The binder covered a mixed surface on the glycine cleavage system H protein. A loop bearing lysine and tryptophan led into a strand of small nonpolar residues, with charged side chains around it and a helical patch of leucine and aspartate nearby. The binder was an antibody Fv, numbered here sequentially along each chain. All structures, and every gain, loss or lack of change described, were computed rather than measured.

Target sequence: MGVVRGCEVPEDLLYNIDNNVWIRKESDGTATVGLTSYACSLAGQIVSYTPKKVGKAVKKDKSCATVESGKWVGPAKTPVSGEVVATNDAVAAKPGLINEDPYGEGWLVKIKPDDWDGETGDLKTGGDALAAFEAKMDSDGFGGC

Starting design, the initial running best: VH: QVQLQESGPGLVAPSQSLSITCTVSGFSLTDYHVNWVRQPPGKGLEWLGMIMDNGVTRYNSALKSRLSISKDNSKSQVFLKMNSLHTDDTARYYCAREYLGGMDYWGQGTTVTVSS VL: DIVLTQSPASLSASVGETVTITCRASGNIDKFLAWYQQKQGKSPQLLVYYTSRLEDGVPSRFSGSGSGTQYSLKINSLQPDDFGSYYCQHSYDLITFGGGTKLEIK

Structure prediction before any mutation:
Amino acid sequence: MGVVRGCEVPEDLLYNIDNNVWIRKESDGTATVGLTSYACSLAGQIVSYTPKKVGKAVKKDKSCATVESGKWVGPAKTPVSGEVVATNDAVAAKPGLINEDPYGEGWLVKIKPDDWDGETGDLKTGGDALAAFEAKMDSDGFGGC
Amino acid sequence: QVQLQESGPGLVAPSQSLSITCTVSGFSLTDYHVNWVRQPPGKGLEWLGMIMDNGVTRYNSALKSRLSISKDNSKSQVFLKMNSLHTDDTARYYCAREYLGGMDYWGQGTTVTVSS
Amino acid sequence: DIVLTQSPASLSASVGETVTITCRASGNIDKFLAWYQQKQGKSPQLLVYYTSRLEDGVPSRFSGSGSGTQYSLKINSLQPDDFGSYYCQHSYDLITFGGGTKLEIK
Repeated sequence: MGVVRGCEVPEDLLYNIDNNVWIRKESDGTATVGLTSYACSLAGQIVSYTPKKVGKAVKKDKSCATVESGKWVGPAKTPVSGEVVATNDAVAAKPGLINEDPYGEGWLVKIKPDDWDGETGDLKTGGDALAAFEAKMDSDGFGGC
Repeated sequence: QVQLQESGPGLVAPSQSLSITCTVSGFSLTDYHVNWVRQPPGKGLEWLGMIMDNGVTRYNSALKSRLSISKDNSKSQVFLKMNSLHTDDTARYYCAREYLGGMDYWGQGTTVTVSS
Repeated sequence: DIVLTQSPASLSASVGETVTITCRASGNIDKFLAWYQQKQGKSPQLLVYYTSRLEDGVPSRFSGSGSGTQYSLKINSLQPDDFGSYYCQHSYDLITFGGGTKLEIK
């Protein structure tokens, strides 16, 4: 488990640093997308979650879900293009799960990727992701989780 | 009652720096984001940047190299600094509270004229 | 990077008319759009956020709609107090304002 300024950054996930999201390819060929703990710290307590519907096509770097905190509304941008194949009913019932367990129970959507190898080359993982998040936190003026 | 009030220098020479203070009341800076927006005479609104409740800043990409936003939560003050002023920076400067992607309360604005 | 283009730049209308102001984004902003009214010499006032959510205290004759790159503000049954300038603003990535629409009394 990597940590950057108190924010957890699992080293076995792929990250889009600028969009502050993670993705994990599953053994069945689908991919799970969620917010990082850093994204959750920036957003604050999440009170609403509106995913794109199952069957919907989403494109890399475009919204796959909308999240709302008490005073902010914004997109979660998918790291890869594909079809939404699952949404998270547990998060629908309790949006705060995104804050409590962003890398586990708080996932946002599952996607069947159109072109995993073609679209993941710019994503970061391991020590490269940790270094990139620290640089982003510096640029943002973020002190820590 | 939510209020924001800008205080700035009025007249500034080109190449100098601009500093404006936004003093807020009726809410805590640890609970809301604050944006800076300017409006040149007779023209539209231009977003300059923001400071989030947790201190994170974001800037207009075209102006980022010249801008700095900071705050003092205990004094309920937000600060805008802009370096290397041009006459085109003449505008009314506003601070505004953000709620749910919209700016729900604005200050009255302060006029800054950049002239030699 | 996303540019908002408002149209028309100005229009004249009479009290009681219904008008529509449009805001076109250069890329998808997925409903992260707000509308403001600004009267001459005054600060902007929020009317609508997230495309269609009406700010508290704003009359129901104002309504917002749209998706993707195309958005509009509709004002039913114009009142004398509705004349002024209108701006759209997105928050999809950073923040950008549209160029404005001046609504004048005919």

The first mutant carried heavy-chain Leu100Lys. In CDR-H3, the leucine lay against target Lys71, Trp72 and Val73 and made a backbone hydrogen bond with Lys71. The predicted effect was strongly negative. No reliable binding pose emerged, perhaps because the starting interface could not offset the exchange of a hydrophobic side chain for a charge.

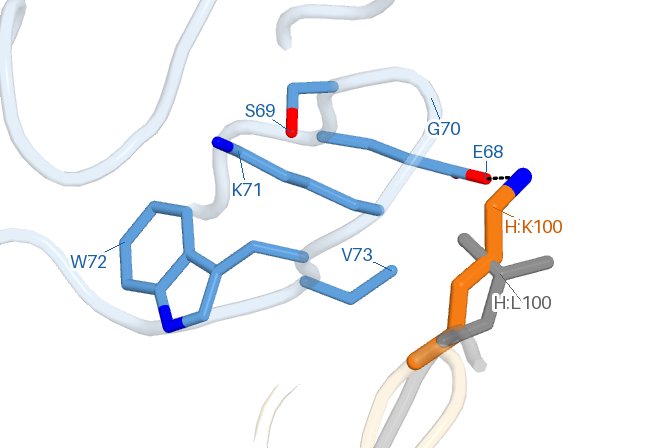
Heavy-chain Leu100Lys, with the old side chain gray, the new one orange and target residues Glu68 through Val73 blue. Only one of the repeated predictions is pictured each time, with dashes for its possible hydrogen bonds; the discussion ignores those that don't recur across predictions.

Heavy-chain Gly102Ala was combined with light-chain Phe32Leu and Leu94Gly. Only Phe32, in CDR-L1, had persistent contacts, covering target Thr66, Val73, Gly74 and Pro75. The combination was computed to be highly unfavorable. The antibody could not be placed with confidence, and no single mutation could be blamed.

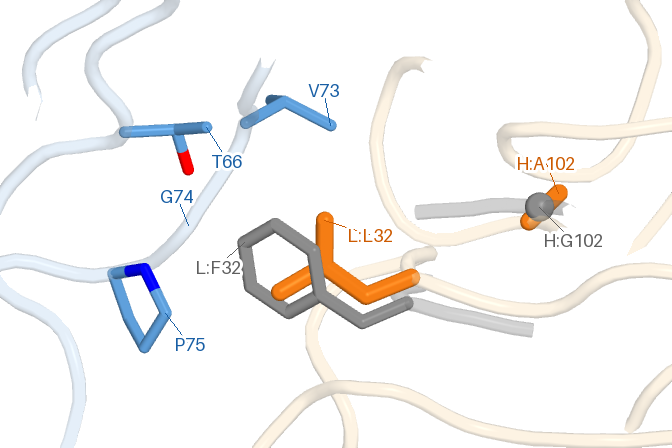
Light-chain Phe32Leu and heavy-chain Gly102Ala, with target Thr66, Val73, Gly74 and Pro75.

Heavy-chain Met52Tyr altered a CDR-H2 residue that rested on target Leu42. This mutant was a much poorer predicted binder, with an uncertain pose. A rigid ring may have been harder to accommodate than flexible methionine among these particular neighbors.

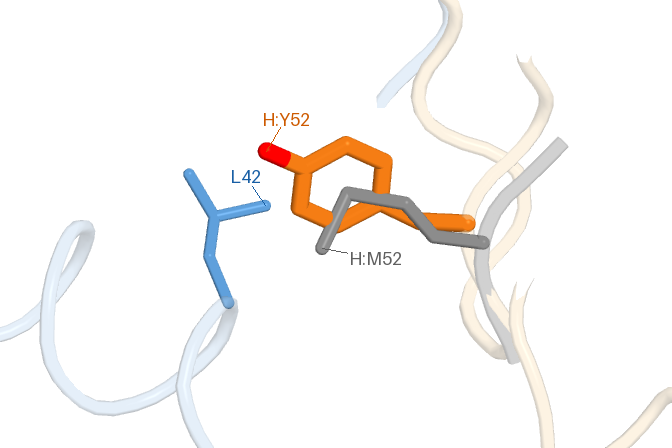
Heavy-chain Met52Tyr beside target Leu42.

Heavy-chain Asp31Gln came with light-chain Asp30Met and Tyr92Lys. Heavy-chain Asp31 had a backbone hydrogen bond to target Lys71. Light-chain Asp30 formed a salt bridge with target Lys52 and a hydrogen bond with Ser63, while Tyr92 bonded to the Ser63 backbone and lay on Pro75 and Lys77. The set was predicted to destabilize the complex severely, and no dependable pose remained. Removing acids and adding a base plausibly suited this lysine-rich surface badly.

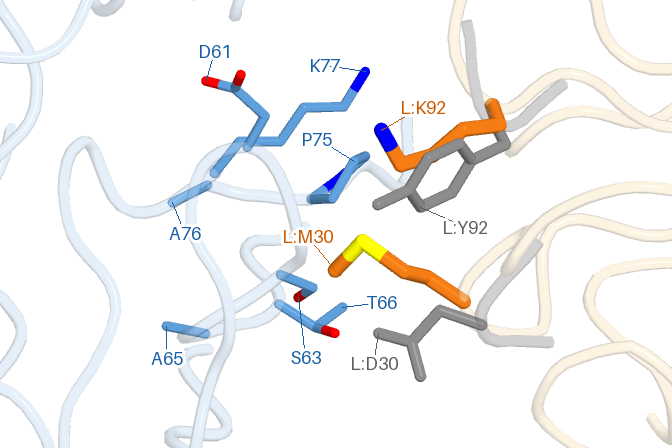
Light-chain Tyr92Lys and Asp30Met laid onto the earlier pose, near target Ser63, Thr66, Pro75 and Lys77.

Another mutant joined heavy-chain Thr30Asn to light-chain Asp30Glu and Asp93Asn. Thr30 and Asp93 only grazed target Lys71 and Lys77, respectively, whereas Asp30 held Lys52 and Ser63. Despite the conservative chemistry, the predicted effect was strongly negative. With the pose unresolved, there were no contacts to explain why.

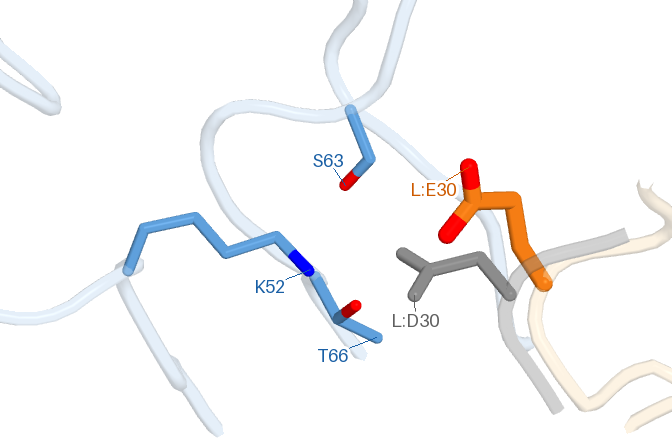
Light-chain Asp30Glu with target Lys52, Ser63 and Thr66.

Heavy-chain His33Trp and Leu100Lys were then tried with light-chain Phe32Leu. His33, in CDR-H1, scarcely reached target Trp72, while Leu100 and Phe32 both touched the stretch around Val73. The result was a better predicted binder, and all three mutations entered the running best. Trp33 packed against target Trp72. Lys100 kept the backbone bond to Lys71, lay along Gly70 and Val73, and formed a salt bridge with Glu68. Leu32 retained Val73, Gly74 and Pro75 but not Thr66. Lysine can offer both a hydrocarbon stem for packing and a charged tip, yet Leu100Lys alone had fared badly, so any benefit apparently depended on its partners.

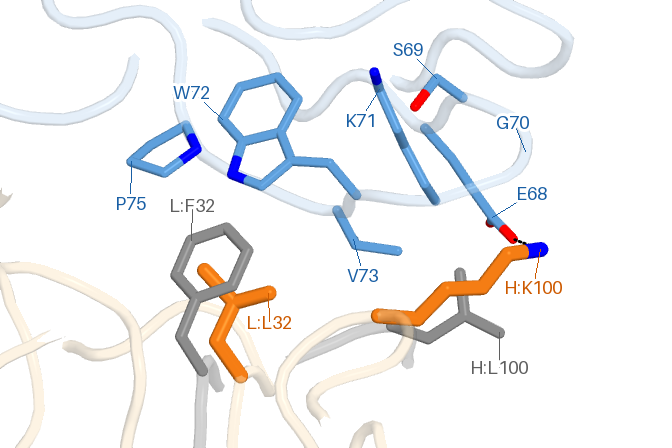
Heavy-chain Leu100Lys and light-chain Phe32Leu, with target Glu68 through Val73 and Pro75.

Heavy-chain Asn54Arg accompanied light-chain Leu32Tyr and Arg53Lys. Asn54 brushed target Ser41, Leu42 and Phe142, Leu32 covered Val73 through Pro75, and Arg53, in CDR-L2, paired with Glu68. These mutations were computed to be very unfavorable. Arg54 gained hydrogen bonds to target Ser41 and the Gly144 backbone, and Tyr32 bonded to Thr66. However, Lys53 lost Glu68, heavy-chain Lys100 left Val73, and light-chain Tyr92 lost its bond to Ser63. The new bonds seemingly did not repay the disruption of established ones.

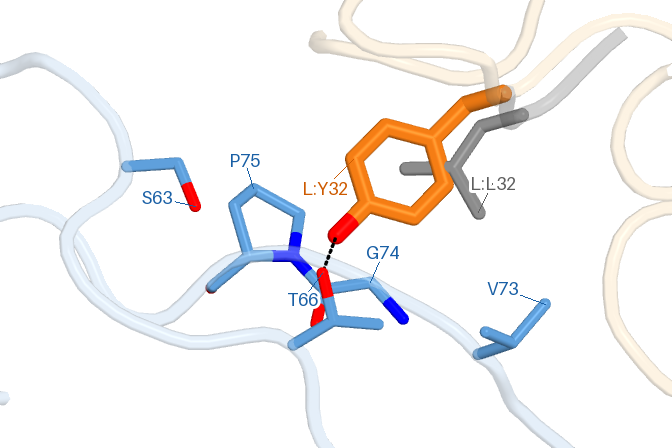
Light-chain Leu32Tyr with target Ser63, Thr66, Val73, Gly74 and Pro75.

Light-chain Tyr92Asp replaced the CDR-L3 ring that spanned target Ser63, Pro75 and Lys77. Its predicted effect was negative. Asp92 formed a salt bridge with target Lys77, and light-chain Asp93 gained one with Lys136, but the ring's packing disappeared. Light-chain Asp30 also lost its bonds to Lys52 and Ser63, and Leu32 lost Val73. The tyrosine probably helped to seat the neighboring loop in a way that charge pairing could not.

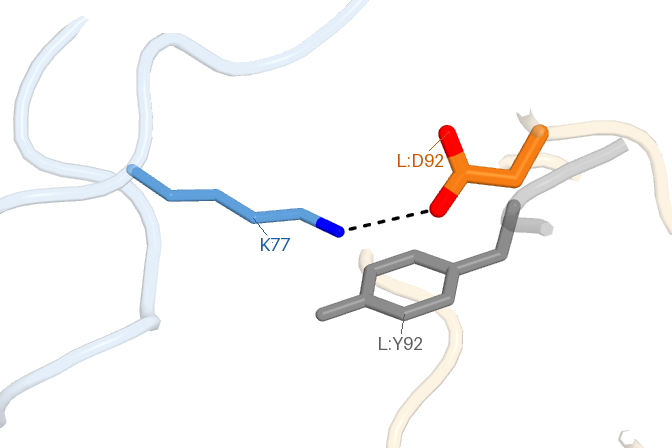
Light-chain Tyr92Asp beside target Lys77, with the old binder laid onto the new pose.

Heavy-chain Gly102Ala was next tested alone, at a CDR-H3 position with no lasting target contact. It was predicted to stabilize the complex and joined the running best. The alanine made no lasting contact either, so the interface did not explain the gain. Alanine allows fewer backbone conformations than glycine and may have steadied the loop.

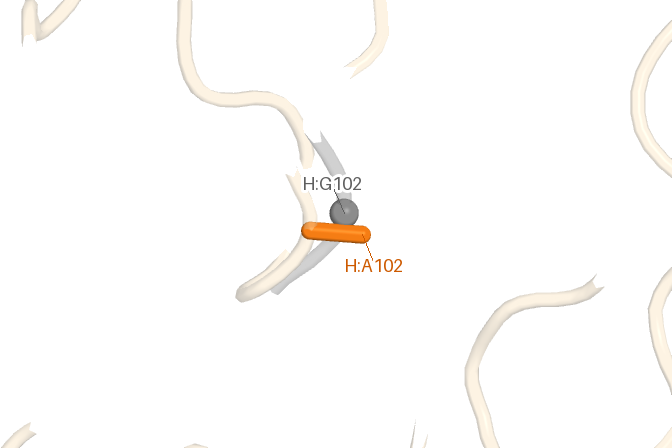
Heavy-chain Gly102Ala, with no target residue close enough to be drawn.

Light-chain Ser91Thr added a methyl group to a residue that did not consistently touch the target. The change was computed to be unfavorable. Thr91 made only glancing contact with target Val73, which left the cause unclear, although a branched side chain might have crowded the loop.

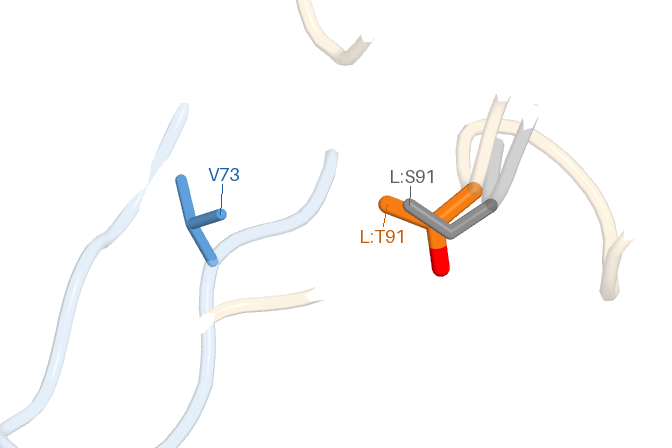
Light-chain Ser91Thr near target Val73.

Heavy-chain Met52Tyr returned alongside heavy-chain Glu98Asp and light-chain Lys31Gly. Met52 sat on target Leu42, and the other two had no stable contacts. The predicted effect was positive, and this mutant became the running best. Tyr52 still packed on Leu42, Asp98 just reached target Lys71, Gly31 stayed clear, and light-chain Leu32 lost Pro75. These contacts explained little. Removing a lysine near a lysine-rich surface may have helped, or the altered CDR-H3 may have made room for the tyrosine, but no mutation could be credited individually.

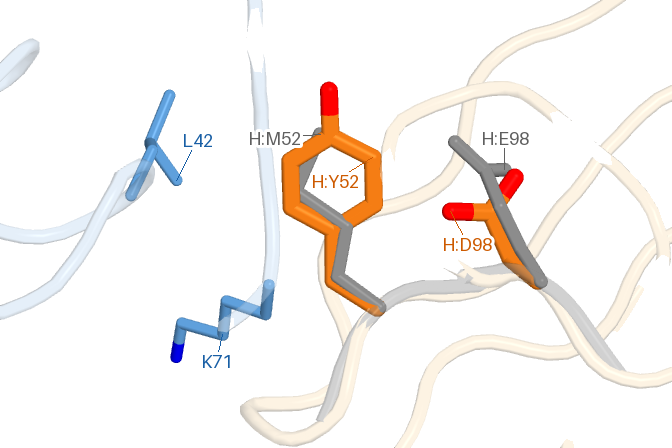
Heavy-chain Met52Tyr and Glu98Asp with target Leu42 and Lys71.

Heavy-chain Asp53Ala and Asn54Gln were combined with light-chain Tyr92His. Asp53 formed a salt bridge with target Lys71, Asn54 skimmed Leu42 and Phe142, and Tyr92 covered Ser63, Pro75 and Lys77. This was a far poorer predicted binder. Gln54 bonded to the target backbone at Ser41 and Leu42, but Ala53 lost Lys71, and His92 kept only faint contact with Pro75 and Lys77. Heavy-chain Tyr32 replaced Trp33 against Lys71. Losing the salt bridge and the tyrosine's packing likely outweighed the gains.

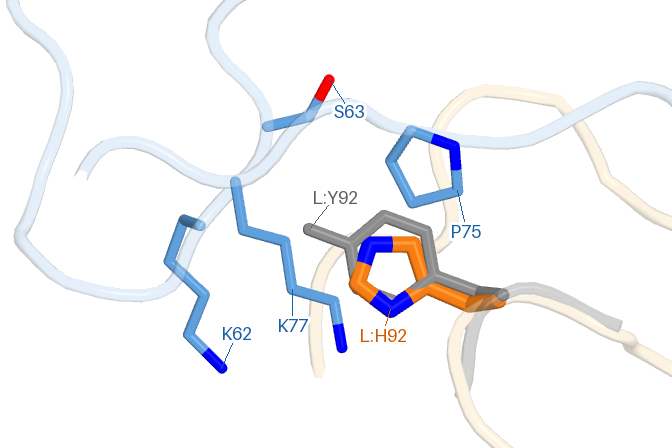
Light-chain Tyr92His with target Lys62, Ser63, Pro75 and Lys77.

Heavy-chain Asp53Glu came with light-chain Asn28Met and Arg53Ser. The aspartate paired with target Lys71, the asparagine lay at the fringe of Lys52, and the arginine paired with Glu68. Together the mutations were predicted to destabilize the complex greatly, and no credible pose was found. Serine could not replace arginine's charge, and the longer glutamate may have been misaligned with Lys71.

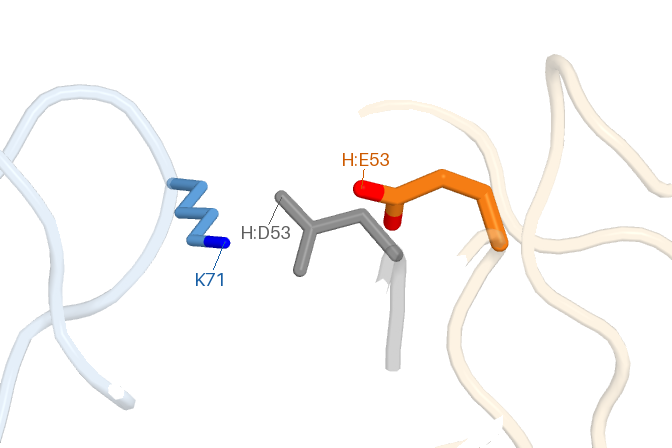
Heavy-chain Asp53Glu beside target Lys71.

Heavy-chain Val56Ser and Arg58His were tried with light-chain Asp30Glu. Val56 nestled among target Leu42, Asp140 and Phe142. Arg58 formed a salt bridge with Asp140, though close to the like charge of Lys136, and Asp30 held Lys52 and Ser63. The mutant was computed to be unfavorable. Ser56 retained only Phe142, His58 lost the salt bridge, and Glu30 kept Lys52 but no longer hydrogen-bonded to Ser63. Heavy-chain Lys64 gained a bond to target Ser139, which apparently did not compensate for the looser hold on the helical patch.

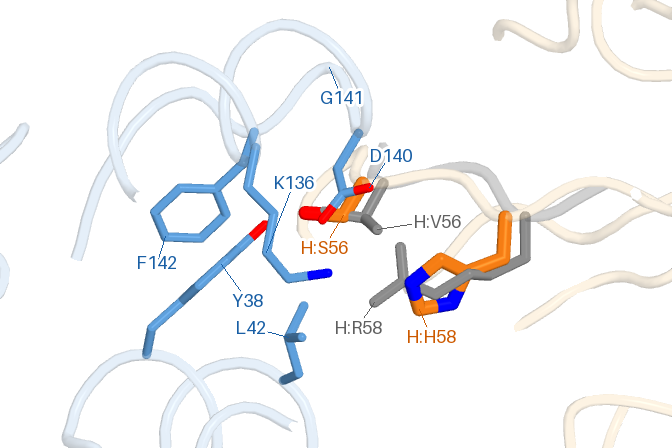
Heavy-chain Val56Ser and Arg58His with target Tyr38, Leu42, Lys136, Asp140 and Phe142.

Light-chain Tyr50Glu, Arg53Lys and Tyr92His changed residues that, respectively, packed on target Val73, paired with Glu68, and spanned Ser63, Pro75 and Lys77. The predicted effect was strongly negative, with no trustworthy pose. Both tyrosine rings were gone, and an acid near nonpolar Val73 and acidic Glu68 was probably a poor match.

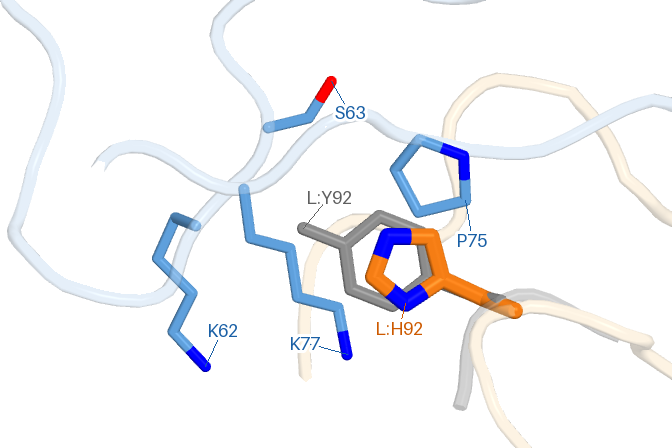
Light-chain Tyr92His laid onto the earlier pose, with target Lys62, Ser63, Pro75 and Lys77.

Heavy-chain Trp33Phe shrank a ring that by now touched both target Lys71 and Trp72. The predicted effect was about neutral, and the running best kept tryptophan. Phe33 held Lys71 but lost Trp72, while light-chain Asp30 gained a hydrogen bond to target Thr66. Contact with Trp72 from this position therefore seemed dispensable.

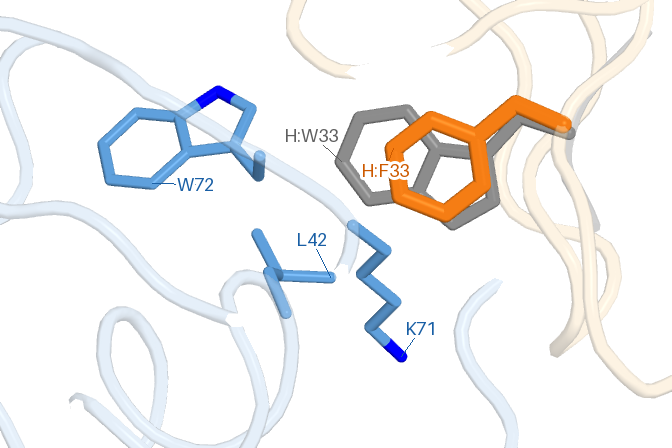
Heavy-chain Trp33Phe with target Leu42, Lys71 and Trp72.

Heavy-chain Gly55Asp, Val56Asn and Lys100Tyr were introduced together. Gly55 lay at the edge of target Asp140 and Gly141, Val56 sat against Leu42, Asp140 and Phe142, and Lys100 ran along Gly70 through Val73 while pairing with Glu68. The mutant was a much poorer predicted binder and had no well-defined pose. An acid beside Asp140, a polar group on the hydrophobic patch and the loss of lysine's charge could each have contributed.

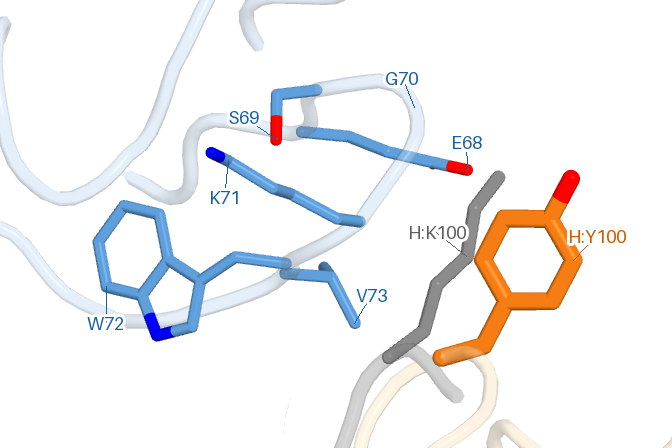
Heavy-chain Lys100Tyr laid onto the earlier pose, with target Glu68 through Val73.

The best design overall carried heavy-chain His33Trp, Met52Tyr, Glu98Asp, Leu100Lys and Gly102Ala with light-chain Lys31Gly and Phe32Leu. It was a far better predicted binder than the starting design, and its interface was modelled with confidence.

Final design: VH: QVQLQESGPGLVAPSQSLSITCTVSGFSLTDYWVNWVRQPPGKGLEWLGMIYDNGVTRYNSALKSRLSISKDNSKSQVFLKMNSLHTDDTARYYCARDYKGAMDYWGQGTTVTVSS VL: DIVLTQSPASLSASVGETVTITCRASGNIDGLLAWYQQKQGKSPQLLVYYTSRLEDGVPSRFSGSGSGTQYSLKINSLQPDDFGSYYCQHSYDLITFGGGTKLEIK

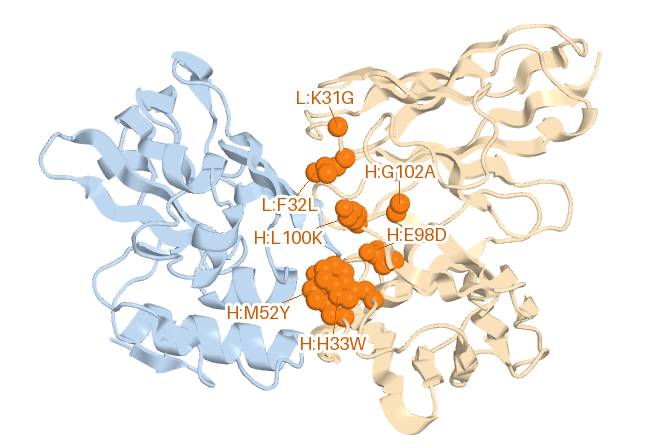
The whole final complex, with the target pale blue, the binder pale orange and side chains that differ from the start as orange spheres.

At the center of this surface, the predictions favored heavy-chain Lys100 running along target Gly70 through Val73, bonded to the Lys71 backbone and sharing Glu68 with light-chain Arg53. Target Lys71 was matched by an acid at heavy-chain 53 and an aromatic ring, tryptophan or phenylalanine, at heavy-chain 33. Light-chain Leu32 and Tyr50 covered target Val73, light-chain Tyr92 spanned Ser63, Pro75 and Lys77, and light-chain Asp30 and Asp93 paired with Lys52 and Lys77. On the helical side, heavy-chain Tyr52 and Val56 supplied nonpolar packing on target Leu42, while the Thr57 backbone and Arg58 held Asp140.

Away from direct contact, the predictions favored alanine at heavy-chain 102 and serine over threonine at light-chain 91. They disfavored trading the ring of light-chain Tyr92 for an acid, along with combinations that broke established salt bridges or made heavy-chain 56 polar, even when new hydrogen bonds appeared. Heavy-chain Lys100 and Tyr52 were each favored only in the company of other mutations, so both are best carried forward together with those partners.